The surface this antibody covered was mostly helical, a stretch where leucines and a methionine lay among polar and acidic side chains. It belonged to a Hydrogenobacter protein, the type II secretion system protein GspE N-terminal domain-containing protein.

The target sequence: MKDADIIKELIRRNKIRKEDVETFLREKNKDESILLFLVRKGIMSEDEALEFSQDLLMSQEDVKTKDILIDEGVLLEDRYLLYRVKDSTYAVPYSHIRTLELKGKTVVIYTGGIERITIPLKDEETARSLFDQILLNIERLYIR

The starting antibody Fv, numbered sequentially along each chain: VH: QVQLQESGPGLVKPSETLSLTCTVSGFSVSNYGGHWVRQAPGKGLEWLGVILLFGLPKYNTPFTSRLTISVDTSKNQFSLKLSSVTAADTAVYYCARDGRRATDHWGQGTLVTVSS VL: EIVLTQSPDFQSVTPKEKVTITCRASQSVGSYLHWYQQKPDQSPKLLIKHASELQSGIPSRFSGSGSGTDFTLTINSLEAEDAATYYCQQSKSLPRTFGQGTKLEIK

A model of the two together, with the target as the first chain:
């Protein structure tokens, strides 16, 4: 992963300011990553950098999954998912999901009403990826 | 296919440094975390430490003064050095990959015996 | 450091029976709790990740449940090949920690 990608994510998470980046790049050693530079300078604590690194590993796999799912009409946002089928777009907040079913190549979402949202996918691997990602996003509602 | 393989000396003298290398294939060490775990004969699993993205290591508390975990991205390897070993460090040593905060792939393990 | 306590330490079981193993964390780990199987003279193998997600290639007779501090691994119809030691692991905090293990034997 390149320094530019790390910097973009650090700014997005409010760990550094965009206006400071030029100074950081001028001062960092050529052989060190921007993350190690920030730890060395005390701008990030070691614990913050370790947590960022673990979250970034999760995000990289999630980005590939999201690209595949977008082609299937599914967009996973932080607090809800969008499912686009023919002339309809469904918005399903993760907090409203009561039951999630994985059934072969299909993910079925139950929100507590009489309607259910059935998302057929191209293969079982894609369906499992969607199922797992929805569960992760539900879990992230409760992590501090 | 994701694979991890430990290599290094099987016998180490007391007070010396235990040195192991994990060679991986099917993924890049620059994109995943690498763990070391050991298991003394007849005992449970003991987490030693991890090297995360960008060369960030974290060690289990008892090992902070003796343990170094490092990565060589050009060789697709990560390594363990444990200094000042005693008989209590005799164990099977495993390397493993961090995938989504789980240890999803393990090497086959290598027995290291600390003996005179 | 988060301590994981498994129960039982050992269980002798009859094939086709349901087996339940518990793991209790000294503080909440959310869903960052994983289960591994280790057969004699083999490496550990990931069975369940994130409390309840079955790892690819693992038989459906294995399942996991729980969140926070109390977690359960279930084998719904025990097979002879399931004789092994089972470990839980938390990855909420560093250092990561394992439970002490649960050994299952076939009667």

Every structure here, and every gain, loss or tie, was estimated by computation rather than measured.

At the outset, the heavy-chain CDR-H2 loop lay across the target's A49, L50, S53, L56 and L57, while CDR-H3 faced its acidic E51, D55 and E61. Light-chain CDR-L3 met the target's L50 and Q54. Each mutant was made from, and compared with, the best design so far, the incumbent.

## Heavy-chain S30Q and Y32H

Both mutations fell in CDR-H1, where S30 had no lasting contact and Y32 only grazed the target's L57 and E61. The mutant came out ahead in the prediction and became the incumbent. H32 now rested against the target's E61, and Q30 brushed its M1. Among other adjustments, heavy-chain K58 gained a salt bridge to the target's E46. A closer fit at E61 may have helped, but neither mutation was tested alone here.

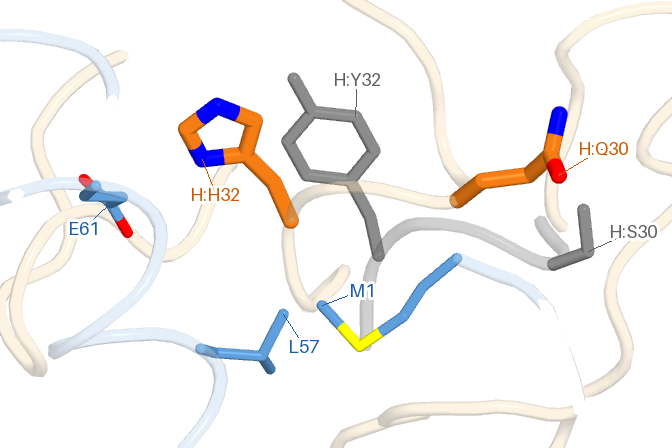
Heavy-chain Y32H and S30Q, with old side chains in gray, new ones in orange, and the target's M1, L57 and E61 in blue. The close-ups each come from a single predicted structure, whose polar contacts are dashed; the text counts only contacts that most of the models share.

## Heavy-chain L53I and R100K

In CDR-H2, L53 nestled against the target's M1, S53, L56 and L57, with a backbone hydrogen bond to S53. In CDR-H3, R100 engaged the target's M58 and E61 and formed a salt bridge with D62. The predicted loss was large, and the incumbent stayed. The mutant could not be placed reliably, so no contacts explained it. In general, though, even conservative swaps alter geometry: isoleucine branches nearer the backbone, and lysine lacks arginine's broad hydrogen-bonding head.

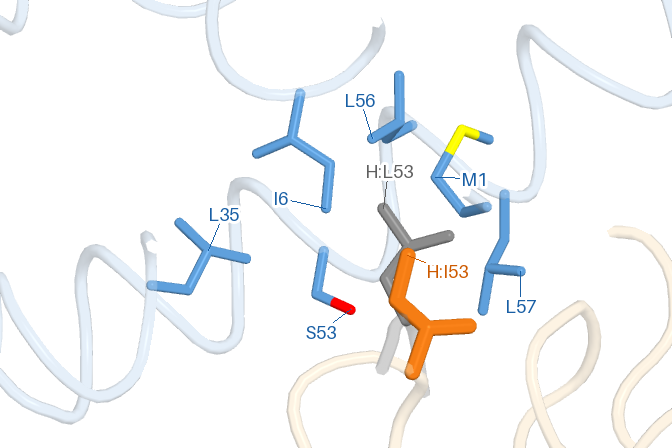
Heavy-chain L53I among the target's M1, S53, L56 and L57.

## Heavy-chain L56F

This CDR-H2 leucine sat on the target's A49 and L50. Phenylalanine was computed to be unfavorable and was not kept. The ring retained those contacts and also reached the target's L36, V39 and E46, but heavy-chain L53 lost its backbone hydrogen bond and heavy-chain K58 its salt bridge. The added bulk apparently came at the expense of neighboring polar interactions.

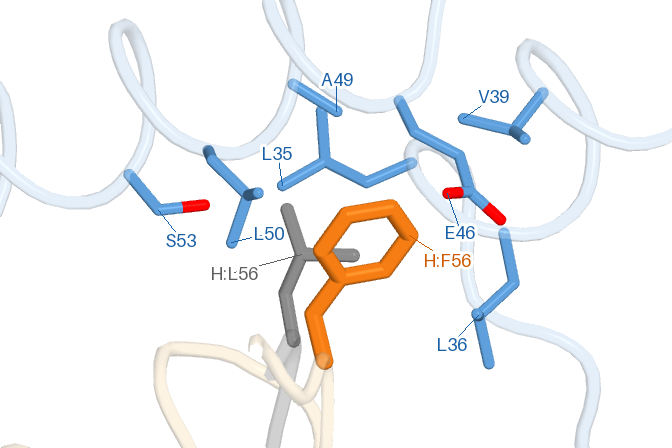
Heavy-chain L56F with the target's L36, V39, E46, A49 and L50.

## Heavy-chain G99S

G99, in CDR-H3, made only glancing contact with the target's E61. Serine brought a predicted gain and was carried forward. It formed a hydrogen bond to E61, although heavy-chain R100 stopped packing against that residue. A small hydroxyl side chain probably suited the spot because it could serve the carboxylate without crowding the loop.

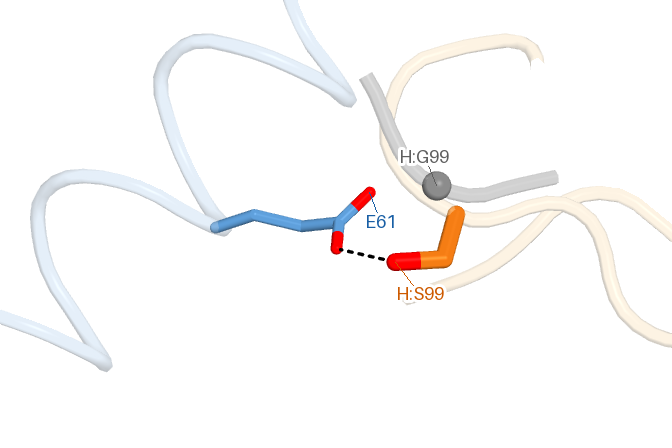
Heavy-chain G99S beside the target's E61.

## Heavy-chain L52H and L56M

Back in CDR-H2, L52 leaned on the target's S53 and Q54, and its fellow leucine on A49 and L50. This mutant fell far behind in the prediction and was set aside. No trustworthy arrangement of the complex emerged. A polar ring and a more flexible side chain might have disturbed the leucines' fit, but their effects could not be separated.

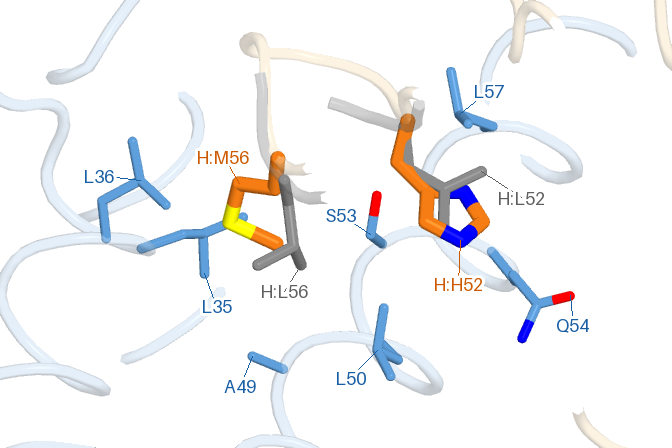
Heavy-chain L52H and L56M, laid onto the earlier design's pose, with the target's A49, L50, S53 and Q54.

## Heavy-chain S99H

Histidine replaced the serine that hydrogen-bonded to the target's E61. It was computed to be strongly unfavorable, so serine remained. The modelled complex was too uncertain to yield contacts, though one plausible reading was that a rigid ring needed more room than this position offered.

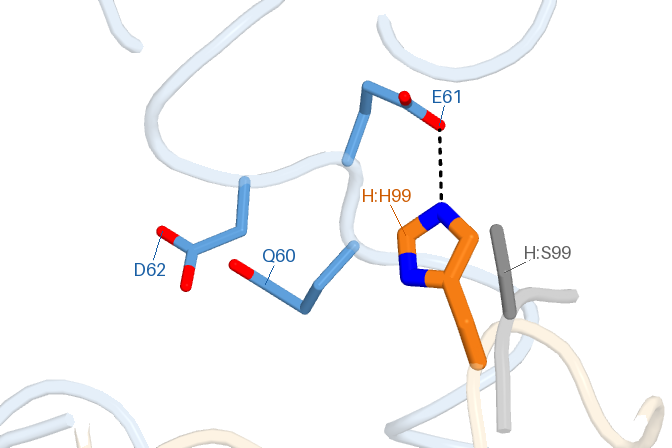
Heavy-chain S99H near the target's Q60, E61 and D62.

## Heavy-chain N31R

N31, in CDR-H1, lightly touched the target's L57 and K64. The mutant came out behind in the prediction, and the incumbent held. Arginine merely skimmed the target's L57 and Q60, so the contacts explained little. Its positive charge may have been unwelcome near the target's K64.

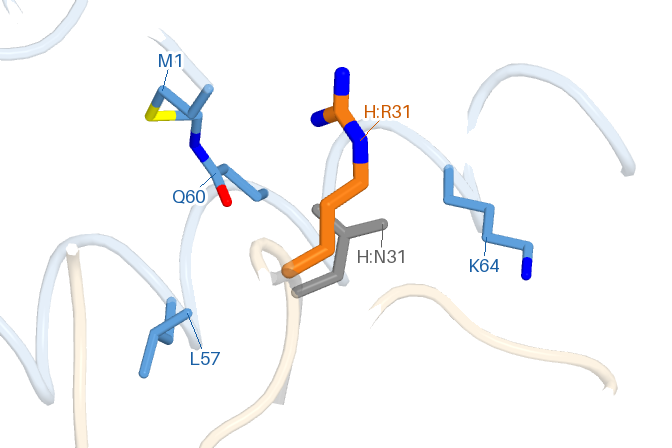
Heavy-chain N31R with the target's M1, L57, Q60 and K64.

## Heavy-chain N31D and F54G

The same loosely engaged asparagine became aspartate, while CDR-H2 lost a phenylalanine ring that had lain against the target's M1, K2, I6 and S33. The pair was computed to be favorable, and both mutations entered the incumbent.

D31 hydrogen-bonded to the backbone of the target's M1, and the G54 backbone bonded to its S33. Heavy-chain Q30 also gained a backbone-to-backbone bond with M1, and heavy-chain R100 settled back against the target's E61. Removing the ring may have let the loops approach closely enough for these bonds, but the credit belonged to the mutations jointly.

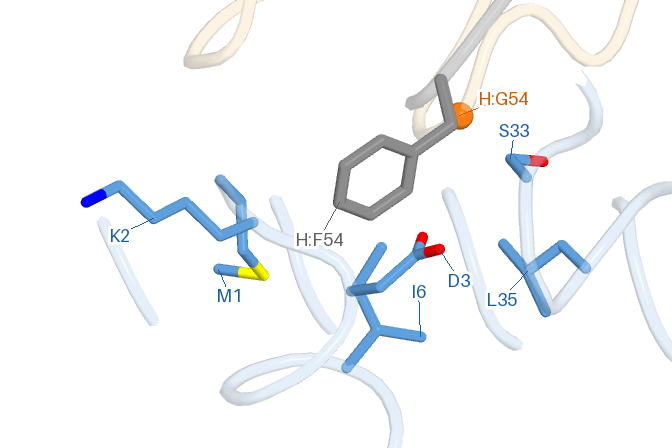
Heavy-chain F54G with the target's M1, K2, I6 and S33.

## Heavy-chain R101Y and light-chain R96N

Heavy-chain R101 formed salt bridges with the target's E51 and D55 and lay along Q54 and M58. Light-chain R96, in CDR-L3, hydrogen-bonded to that same Q54. Replacing both produced a large predicted loss, and the arginines stayed. Tyrosine preserved the packing and offered D55 a hydrogen bond, but could form no salt bridge, while N96 had no persistent contact. Withdrawing positive charge from an acidic patch was a likely cause, perhaps compounded by the lost light-chain bond.

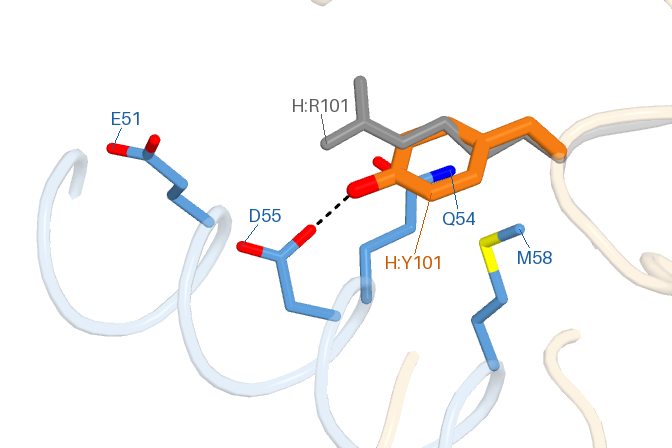
Heavy-chain R101Y facing the target's E51, Q54, D55 and M58.

## Heavy-chain K58Y and R101S

Here the arginine paired with the target's E51 and D55 changed together with CDR-H2's K58, which bridged to the target's E46 and rested on L50. The mutant finished far behind in the prediction and was dropped. Y58 kept only the L50 contact, and S101 scarcely reached the target's M58. The antibody shifted, and heavy-chain H32 and S99 lost their interactions with the target's E61. The missing salt bridges had probably helped hold the whole interface in register.

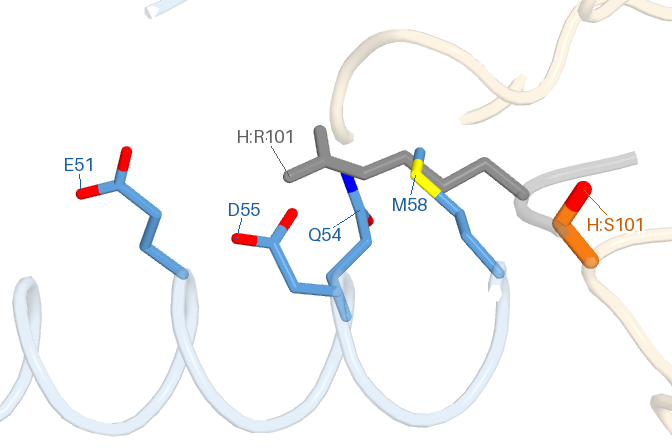
Heavy-chain R101S opposite the target's E51, Q54, D55 and M58.

## Heavy-chain S99R

The serine bonded to the target's E61 was now exchanged for arginine. The result was a predicted loss, leaving the incumbent in place. R99 reached the target's T65 with a hydrogen bond and its E125 with a salt bridge. However, the bond to E61 disappeared, as did packing by heavy-chain H32 and R100 on E61 and by heavy-chain L53 on the target's S53. Flexible arginine seemingly found a way out that histidine could not, yet neither fitted as serine did.

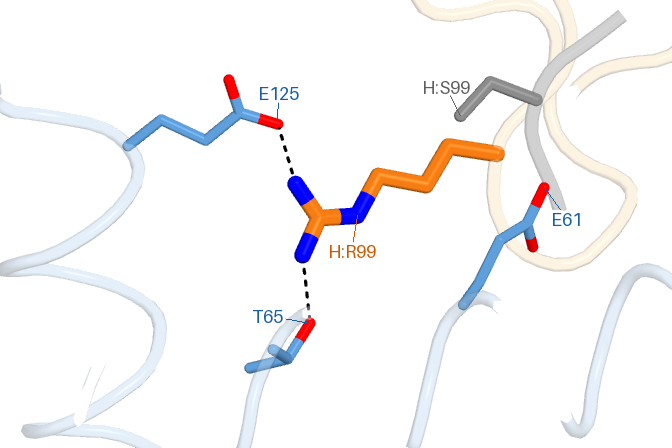
Heavy-chain S99R with the target's E61, T65 and E125.

## Heavy-chain P57T and T103S

P57, in CDR-H2, brushed the target's L36, E46 and L50, and T103, in CDR-H3, made no sustained contact. The prediction was essentially a tie, so neither mutation was adopted. T57 still grazed E46 and L50, and S103 remained unengaged. Both positions appeared peripheral enough to tolerate these changes.

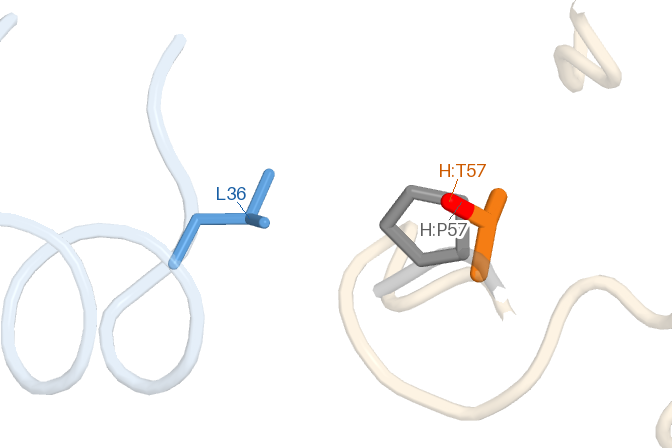
Heavy-chain P57T near the target's L36.

## Heavy-chain D31N and L53D

D31 had been bonded to the backbone of the target's M1, and L53 had been seated on its M1, S53, L56 and L57. This combination was computed to be unfavorable and was discarded. N31 lost its bond and only skimmed the target's L57 and K64. D53 kept the backbone bond to S53 and gained a bond to M1's backbone, but no longer packed against S53 or L56. A carboxylate probably suited this largely hydrophobic patch poorly, though either mutation could have contributed.

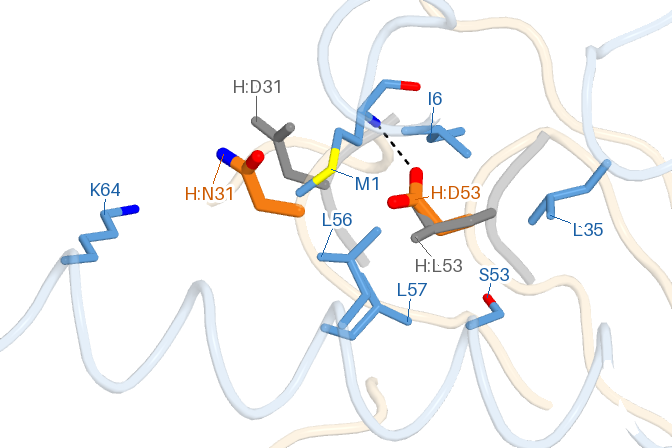
Heavy-chain L53D and D31N with the target's M1, S53, L56, L57 and K64.

## Heavy-chain L53D and light-chain L54E

The same well-seated heavy-chain leucine changed alongside light-chain L54, a CDR-L2 residue just within reach of the target's R128. The mutant trailed in the prediction, and the incumbent stood. Light-chain E54 still only grazed R128. Heavy-chain D53 made the same trade of packing for a hydrogen bond, and heavy-chain D31 lost its bond to the target's M1, although heavy-chain R100 gained one to T65. The repeated loss cast suspicion on L53D without isolating it.

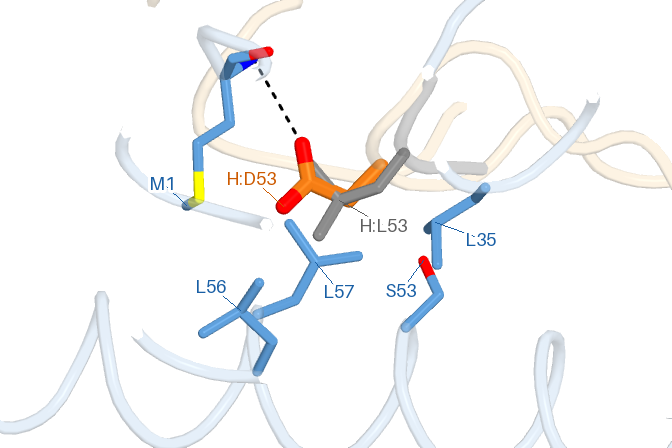
Heavy-chain L53D among the target's M1, L35, S53, L56 and L57.

## Heavy-chain Q30S

This mutation restored the starting serine where Q30 shared a backbone-to-backbone hydrogen bond with the target's M1. It came out about level in the prediction, and glutamine stayed. Serine kept that bond and added a side-chain bond to M1's backbone, with no evident benefit. By this stage, the backbone at position 30 seemed to matter more than the side chain.

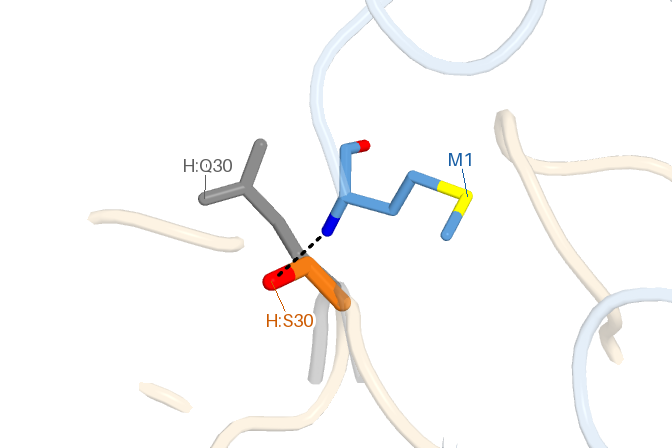
Heavy-chain Q30S beside the target's M1.

## The resulting design and the target's preferences

The best design overall was the incumbent established by N31D and F54G. It carried heavy-chain S30Q, N31D, Y32H, F54G and G99S with an unchanged light chain, and it came out far ahead of the start in the prediction, with a confidently modelled interface.

Its sequence: VH: QVQLQESGPGLVKPSETLSLTCTVSGFSVQDHGGHWVRQAPGKGLEWLGVILLGGLPKYNTPFTSRLTISVDTSKNQFSLKLSSVTAADTAVYYCARDSRRATDHWGQGTLVTVSS VL: EIVLTQSPDFQSVTPKEKVTITCRASQSVGSYLHWYQQKPDQSPKLLIKHASELQSGIPSRFSGSGSGTDFTLTINSLEAEDAATYYCQQSKSLPRTFGQGTKLEIK

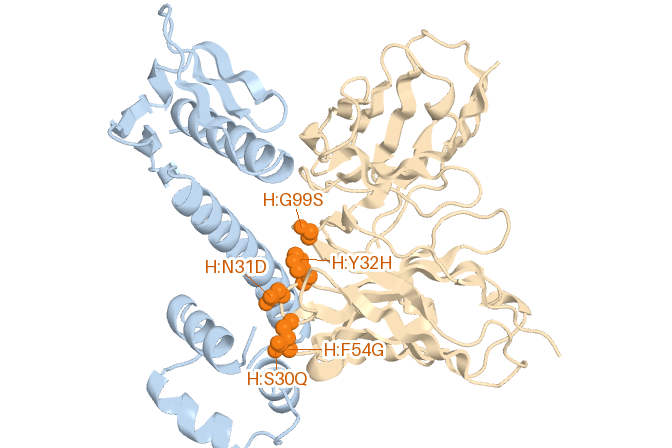
The whole final complex, with the target in pale blue, the antibody in pale orange and the side chains that differ from the start as orange spheres.

So what did this target want? The predictions favored positive side chains opposite its acids: heavy-chain K58 for E46, R100 for D62, and R101 for E51 and D55. Along the target's helix from A49 to L57, they favored leucines at heavy-chain 52, 53 and 56, with light-chain L94 and R96 meeting the target's Q54.

Elsewhere they favored compact residues that could hydrogen-bond. The clearest case was heavy-chain S99 against the target's E61. Heavy-chain H32 beside E61, D31 at the target's M1 and G54 at its S33 were supported only through paired mutations, while heavy-chain 30, 57 and 103 tolerated the alternatives tried.

The predictions argued against bulk at heavy-chain 99, phenylalanine at 56 and arginine at 31, and, on paired evidence, against aspartate at 53 or removing the salt bridges. New contacts were no guarantee of a predicted gain when they displaced the polar interactions around them.